The target was bacteriophage lambda head decoration protein D, from Paracoccaceae.

Target sequence: MALKQSNMAQLRETTPSGYVSGARMVGIATYTVAQAFTAASDKLELAVLPADARLVSAELIGVGVGAITATMGLMSGEVGASDNARTVGNQLLAAVSINDTAAKATTLACLNIAPSNVHRSIGVTLSGNVAAGSAKKITLVLEYVF

Starting binder sequence: GKVRAVYDPKTETLFVEVERPSKESMREARRIFEKTLKNKPLENFFLRIPGLGEFFANVEDNEEIILQFLKSLEKGEGIIKIGNREIKFPLH

Predicted complex (target, then binder):
């Protein structure tokens, strides 16, 4: 069991598009830890950065997940694909605490991600295991412009 | 202001546009969201407020976040609350 996916990641066809120039978008993706997350093997495909979007802000918030850190960045492979070979980068966060707190990527880290003509996933890995719990949530708040 | 809403059964997405946010128009937007959530499969919520911004969220894991946000817009505040973190809409 290697790839965990949020509802946003599974529903990529509903991802906002860049039809409105200069549109300011706030996107929210939440994953509930309904099944145990095993740090050694599991990756979380959490959110989609739409094609043509310039990322301005990314803030990861852990609730009830315990004393762990998160690494967050662009994922390889197609959005929503069930492929264990997909990797999670660290462009946005590198091992930052989400223990009932928010971890915000630097503005520079966000701006260093150039817009792309394809949708890309933002993924998360964790430093430790998280036992299943319906109140355990990992939320990413993105701000981007087209 | 006018509130326009479209439900797309293919994507199970509710789209709401509010031309001029007000206590009345945001209350109507919240009522539309609540009615859709109760009566139809609803995977995604999209809100557009011309001149202010756009908001998108998957519904299942974000219901309370969306409801609190719509209530805050009804009050003229625009607060997205996640755990103890409060984020103002638009984000700047």
């Amino acid at each position: 069991m290697a790839l965990k996916q949020s509802n946003m990641a599974q529903l990529r066809e509903t991802t906002p598009s860049g039809y409105v120039s200069g549109a300011r978008m706030v996107g929210i993706a939440t994953y509930t830890v309904a099944q145990a997350f095993t740090a050694a093997s599991d990756k979380l495909e959490l959110a989609v950065l739409p094609a043509d979007a310039r990322l301005v802000s990314a803030e990861l918030i852990g609730v009830g997940v315990g004393a762990i850190t998160a690494t967050m960045g662009l994922m390889s492979g197609e959005v929503g694909a069930s492929d264990n070979a997909r990797t999670v980068g660290n462009q946005l966060l590198a091992a930052v605490s989400i223990n009932d707190t928010a971890a915000k990527a630097t503005t520079l880290a966000c701006l260093n991600i150039a817009p792309s003509n394809v949708h890309r996933s933002i993924g998360v890995t964790l430093s430790g295991n998280v036992a299943a719990g319906s109140a355990k949530k990992i939320t990413l708040v993105l701000e981007y412009v087209f | 202001g006018k509130v326009r809403a479209v439900y797309d059964p293919k994507t199970e997405t509710l789209f709401v546009e509010v031309e001029r946010p007000s206590k009345e128009s945001m209350r109507e937007a919240r009522r539309i969201f609540e009615k859709t959530l109760k009566n139809k499969p609803l995977e995604n919520f999209f809100l557009r407020i011309p001149g202010l911004g756009e908001f998108f969220a998957n519904v299942e894991d974000n219901e309370e976040i969306i409801l609190q946000f719509l209530k805050s817009l009804e009050k003229g505040e625009g607060i997205i609350k996640i755990g103890n973190r409060e984020i103002k809409f638009p984000l700047h």

All structures here were computed, so every effect on binding is a prediction and not a measurement.

## Round 1: E54V/N62Q

I'd call E54V/N62Q a predicted winner for binding, and it became the template. On the binder's fourth strand, Val54 kept glutamate's backbone hydrogen bonds to target Arg24 and Val26 and its contact with Met25, a greasy neighbor that plausibly suited valine. The binder's loop residue Asn62 had hydrogen-bonded only to target Thr30. The longer Gln62 also bonded to the Ile28 backbone and lay along Ile28, Ala29 and Thr30. Either mutation could have supplied the gain.

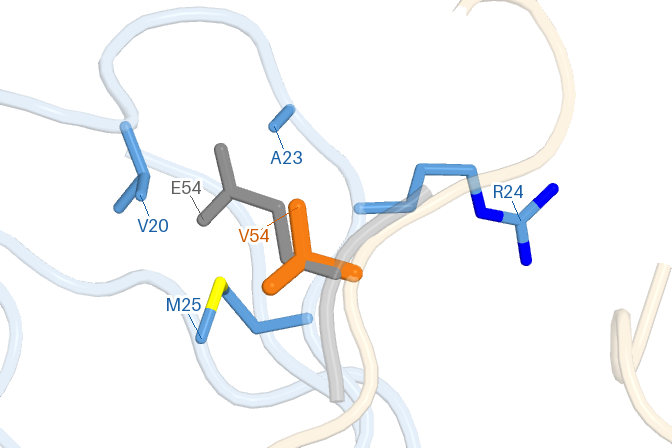
E54V near target Val20, Ala23, Arg24 and Met25, with the old side chain gray, the new one orange and target residues blue. In every panel, a dashed line is a polar contact in that particular model; the description keeps to bonds found in a majority of the models.

## Round 2: F56K/E60Y

When F56K/E60Y was applied, predicted binding weakened. Binder Phe56, also on the fourth strand, had rested against target Met8 and Pro16. Lysine traded those contacts for a salt bridge to Glu13 and a hydrogen bond to Thr15. The binder's loop residue Tyr60 still touched target Asn7 but lost a backbone hydrogen bond to it. The new polar contacts apparently did not cover the losses.

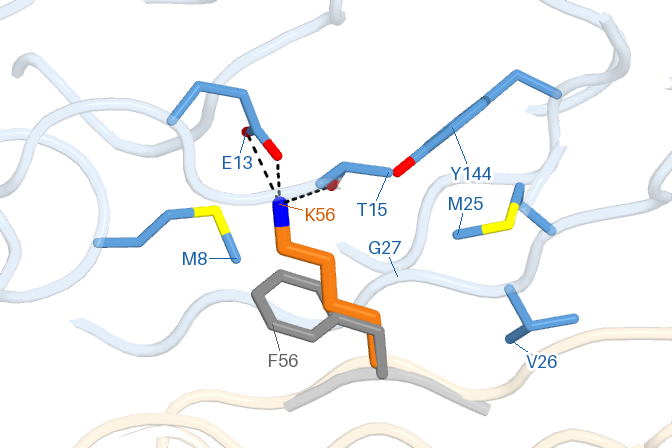
F56K among target residues including Met8, Glu13 and Thr15.

## Round 3: Q62E/I80G

The Q62E/I80G variant was predicted to bind far more weakly than the template, and could not be placed reliably on the target. Glutamate lacks the amide hydrogens that binder Gln62 could donate, while glycine removed the side chain that binder Ile80, on the fifth strand, had set against target Ile28. Either loss might have sufficed.

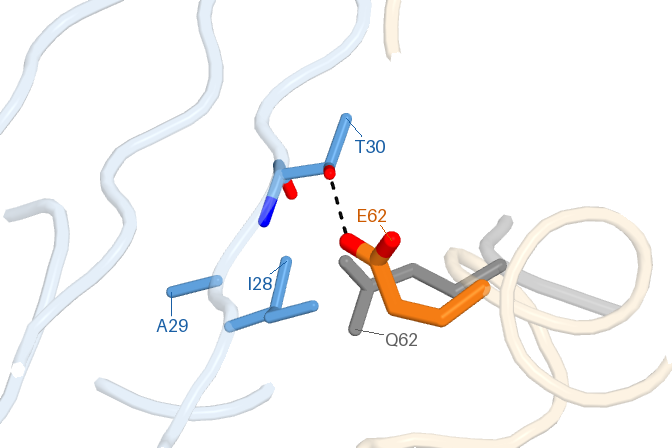
Q62E beside target Ile28, Ala29 and Thr30.

## Round 4: F46L/Q62L

I'd call F46L/Q62L a heavy loser in predicted binding. No trustworthy complex emerged, so only the old contacts offered clues. Binder Phe46, on the third strand, had touched target Pro16, and leucine offered a smaller surface. Binder Leu62 could not reproduce glutamine's side-chain hydrogen bonding toward target Ile28 and Thr30.

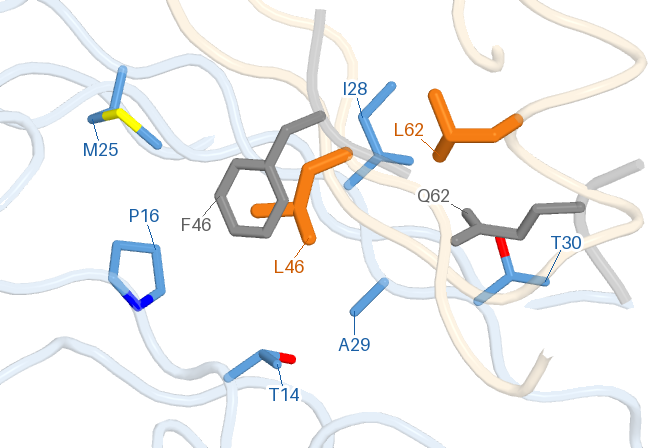
Q62L and F46L laid onto the earlier design's pose, near target Pro16, Ile28 and Thr30.

## Round 5: F56P/I82A

With F56P/I82A, modeled binding fell sharply and the binder's position became uncertain. Binder Phe56 had paired its backbone with target Val26 and Ile28, and proline, lacking an amide hydrogen, probably disrupted that pairing. Alanine also shortened binder Ile82, which had reached from the fifth strand to target Ile61 and Thr139.

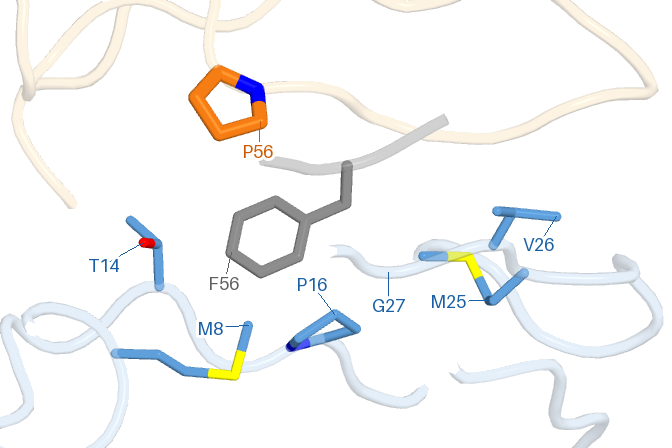
F56P laid onto the earlier design's pose, near target Met8, Pro16 and Val26.

## Round 6: E43D/Q62L

The E43D/Q62L variant was expected to bind much more weakly than the template, again with no dependable placement. The binder's loop residue Glu43 had made no consistent target contact, so suspicion fell on Leu62, shared with round 4. Lost hydrogen bonds toward target Ile28 and Thr30 were the likelier cause, though Q62L had not been tested alone.

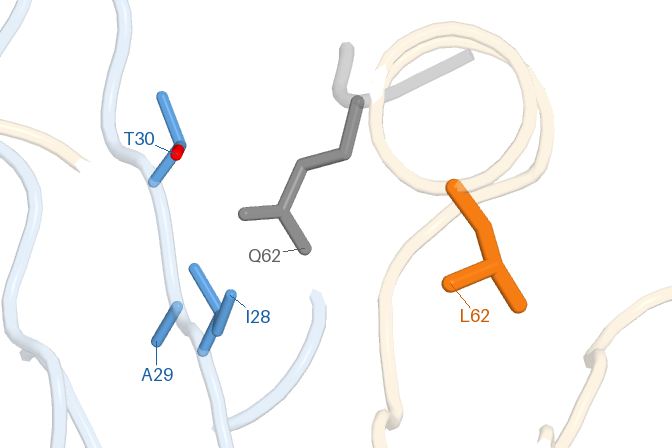
Q62L laid onto the earlier design's pose, beside target Ile28, Ala29 and Thr30.

## Round 7: I87N

I'd call I87N a major loser for predicted affinity. Binder Ile87, on the sixth strand, had leaned on target Val141. Asparagine kept that contact and added a hydrogen bond to Glu59, while binder Ile80 lost touch with target Ile28. A polar amide gives up water when buried, and that cost may have outweighed the new bond.

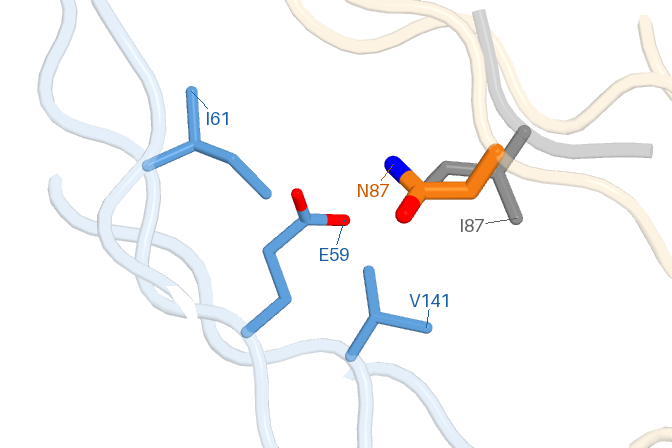
I87N beside target Glu59, Ile61 and Val141.

## Round 8: V54L/Q62T

When V54L/Q62T was introduced, computed binding weakened. Binder Leu54 preserved valine's contacts with target Arg24, Met25 and Val26. Binder Thr62 kept a hydrogen bond to target Thr30 but no longer reached Ile28 or Ala29. Its shorter reach was the visible explanation, although leucine's lower preference for strands could also have mattered.

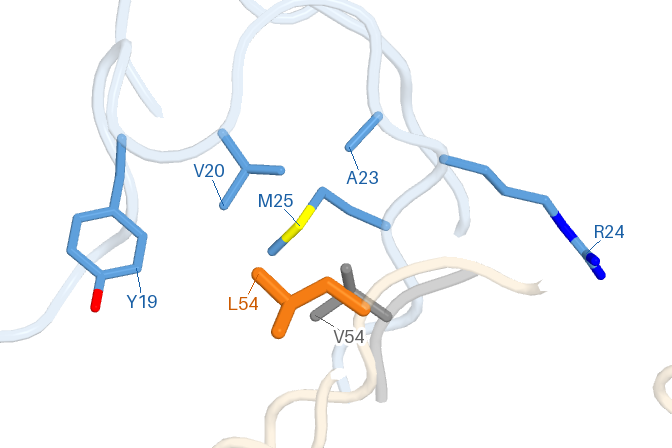
V54L near target Tyr19, Arg24 and Met25.

## Round 9: T11Y

The T11Y variant showed far weaker predicted binding than the template. In a binder loop, Thr11 had touched target Thr14, and tyrosine reached Glu13 as well. Meanwhile, binder Asn44 lost contact with Thr14, and binder Glu60 altered its hydrogen bonding to target Asn7. These small changes did not explain so large a drop.

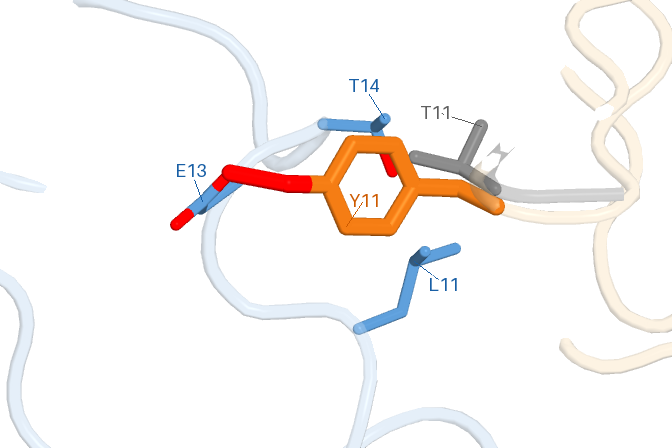
T11Y near target Leu11, Glu13 and Thr14, with the old binder laid onto the new pose.

## Round 10: F56Y

I'd call F56Y a loser for modeled binding. Binder Tyr56 retained the backbone pairing with target Val26 and Ile28, but left Met8 and Pro16 and touched Gly27. Only a hydroxyl had been added, suggesting that this site preferred a wholly nonpolar ring.

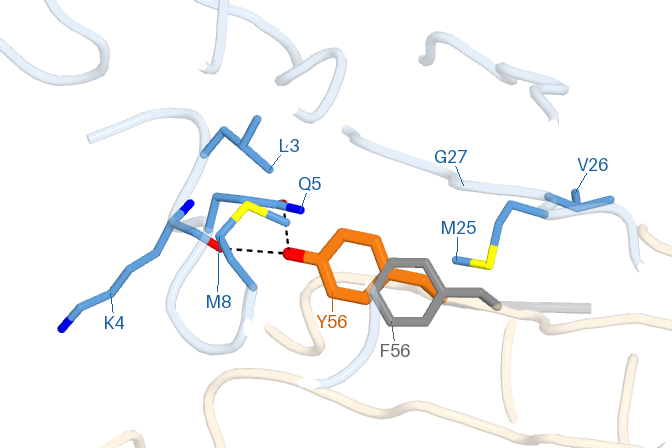
F56Y among target residues including Met8, Val26 and Gly27.

## Round 11: F46L/F56Y

With F46L/F56Y in place, predicted binding declined. Binder Leu46 lost phenylalanine's contact with target Pro16. This time binder Tyr56 stayed against target Met8 and Pro16 and hydrogen-bonded to Thr14, so displacement of the ring could not explain both tyrosine results. The complex did survive F46L, which further implicated Q62L in round 4.

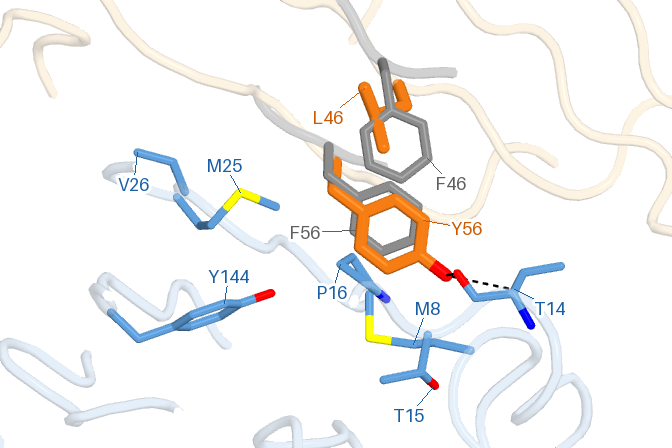
F56Y and F46L near target Met8, Thr14 and Pro16.

## Round 12: F56R/H92W

The F56R/H92W variant was predicted to bind less tightly than the template. Binder Arg56 kept the backbone pairing and touched target Met8, but lost Pro16. At the binder's C-terminus, His92 had only grazed target Arg24, and tryptophan found no lasting partner. The result was consistent with position 56 preferring phenylalanine, without isolating that effect.

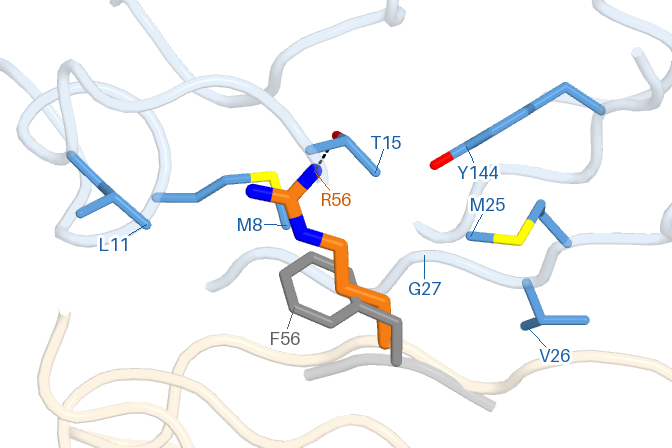
F56R among target residues including Met8, Leu11 and Val26.

## Round 13: I87Y/L91H

I'd call I87Y/L91H a substantial loser in computed binding. Binder Tyr87 touched target Glu59, Ile61 and Val141 and hydrogen-bonded to Glu59. Near the binder's end, His91 lost leucine's contact with target Glu143. Either mutation could have been responsible, but as in round 7, a polar group bonding to Glu59 accompanied a large drop.

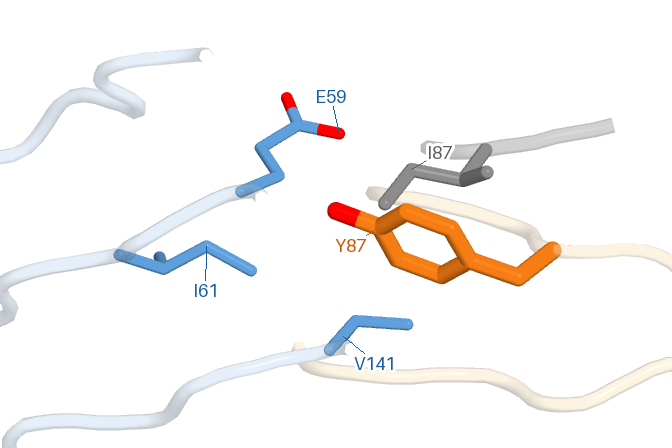
I87Y beside target Glu59, Ile61 and Val141.

## Round 14: E43Q

When E43Q was applied, predicted binding stayed about the same, and the template was retained. Binder Gln43 touched target Arg12, where glutamate had had no regular partner, and binder Asn44 moved from target Thr14 to Glu13. The charge at this loop position seemed to matter little.

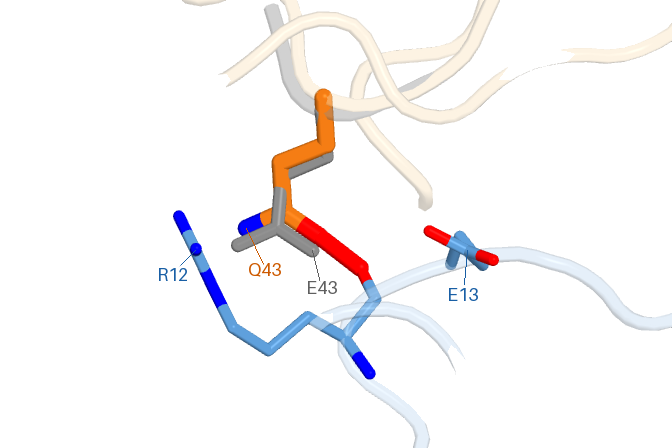
E43Q near target Arg12 and Glu13.

## Round 15: G53V

The G53V variant showed stronger predicted binding than the template and replaced it. On the binder's fourth strand, Gly53 had merely brushed target Arg24. The binder now shifted, and Val53 took over Val54's role, pairing its backbone with target Arg24 and Val26 and resting against Met25. Binder Val54 now lay against Val26, while binder Phe55 formed backbone bonds to target Val26 and Ile28.

The strand pairing had thus slid by one residue. Glycine is flexible, whereas the branched side chain of valine favors an extended strand, which probably helped stabilize the new register.

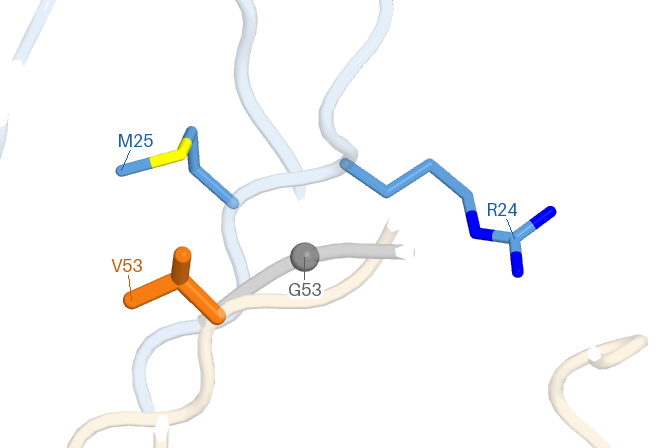
G53V near target Arg24 and Met25, with the old binder laid onto the new pose.

## Round 16: F89I

I'd call F89I neutral for predicted binding, and it was not carried forward. The binder's loop residue Ile89 touched target Val26 as phenylalanine had, although binder Ile80 lost contact with target Ile28. A nonpolar side chain seemed sufficient here, with no need for a ring.

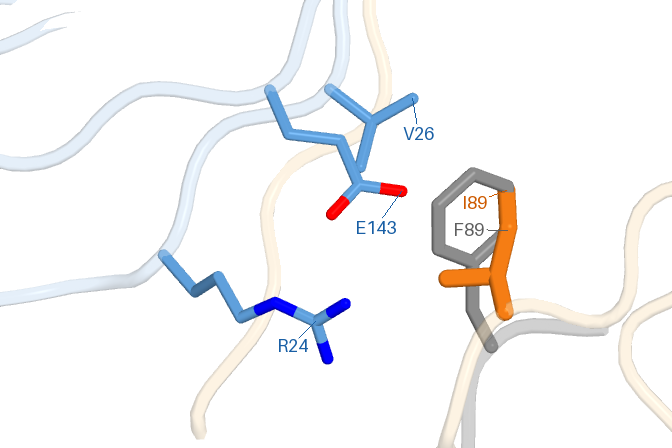
F89I near target Arg24, Val26 and Glu143.

## Round 17: L52P

When L52P was made, modeled binding weakened greatly. Binder Leu52, on the fourth strand, had lain against target Arg24. Proline scarcely reached it, and the binder shifted. Its rigid ring probably distorted the strand just ahead of the pairing made by binder Val53.

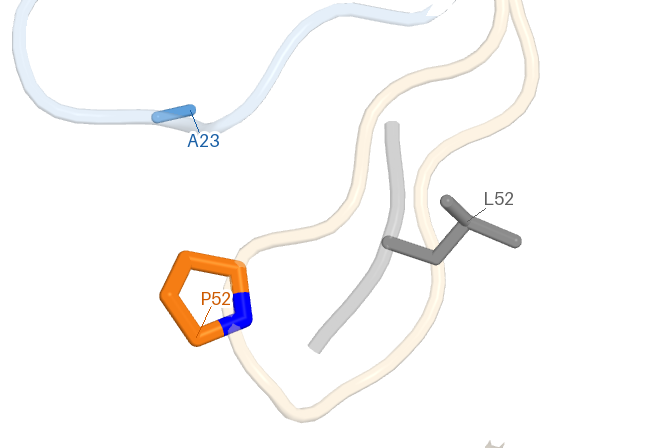
L52P near target Ala23, with the old binder laid onto the new pose.

## What the target favored

The best design came from round 15 and carried G53V/E54V/N62Q. It was predicted to bind far better than the starting design, with a confidently modeled interface.

Final binder sequence: GKVRAVYDPKTETLFVEVERPSKESMREARRIFEKTLKNKPLENFFLRIPGLVVFFANVEDQEEIILQFLKSLEKGEGIIKIGNREIKFPLH

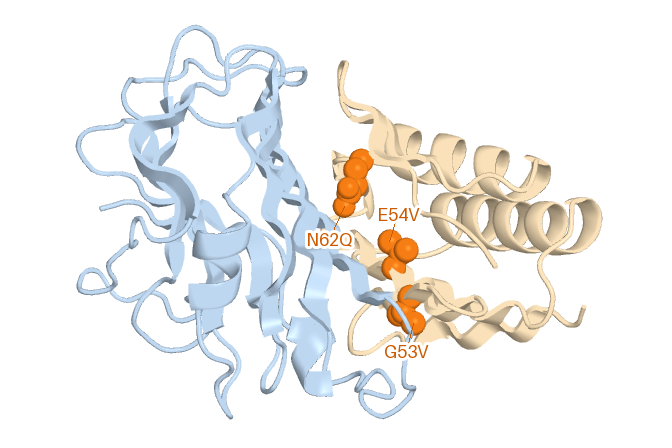
The whole final complex, with the target pale blue, the binder pale orange and side chains that differ from the start as orange spheres.

The predictions favored a binder strand paired with the target strand from Arg24 to Ile28. Binder Val53, Phe55 and Ala57 supplied the backbone hydrogen bonds, while the nonpolar side chains of Leu52 through Phe56 met target Leu11, Arg24, Met25, Val26 and Ile28. Valine beat glycine at binder position 53. Phenylalanine fared best at 56, although its alternatives were tested only before the register changed.

Beyond the strand, the models favored glutamine at binder position 62, polar and long enough to bond to both target Ile28 and Thr30. Nonpolar side chains covered the neighboring sheet, with binder Ile80 on target Ile28, Ile82 on Ile61 and Thr139, Ile87 on Val141, and Phe89 on Val26, where isoleucine served about as well. Binder Asp61 added hydrogen bonds to target Thr32 and Lys137, and binder Arg85 formed a salt bridge with target Glu59, but neither was varied.

The predictions argued against proline in the binder's pairing strand, tyrosine at position 11, and polar replacements at 56 or 87. Variants with a shorter, acidic or nonpolar residue at 62, or a truncated side chain at 80 or 82, also fared worse, though always alongside a second mutation. Throughout, the models favored preserving strand pairing and nonpolar fit over trading them for an extra polar contact.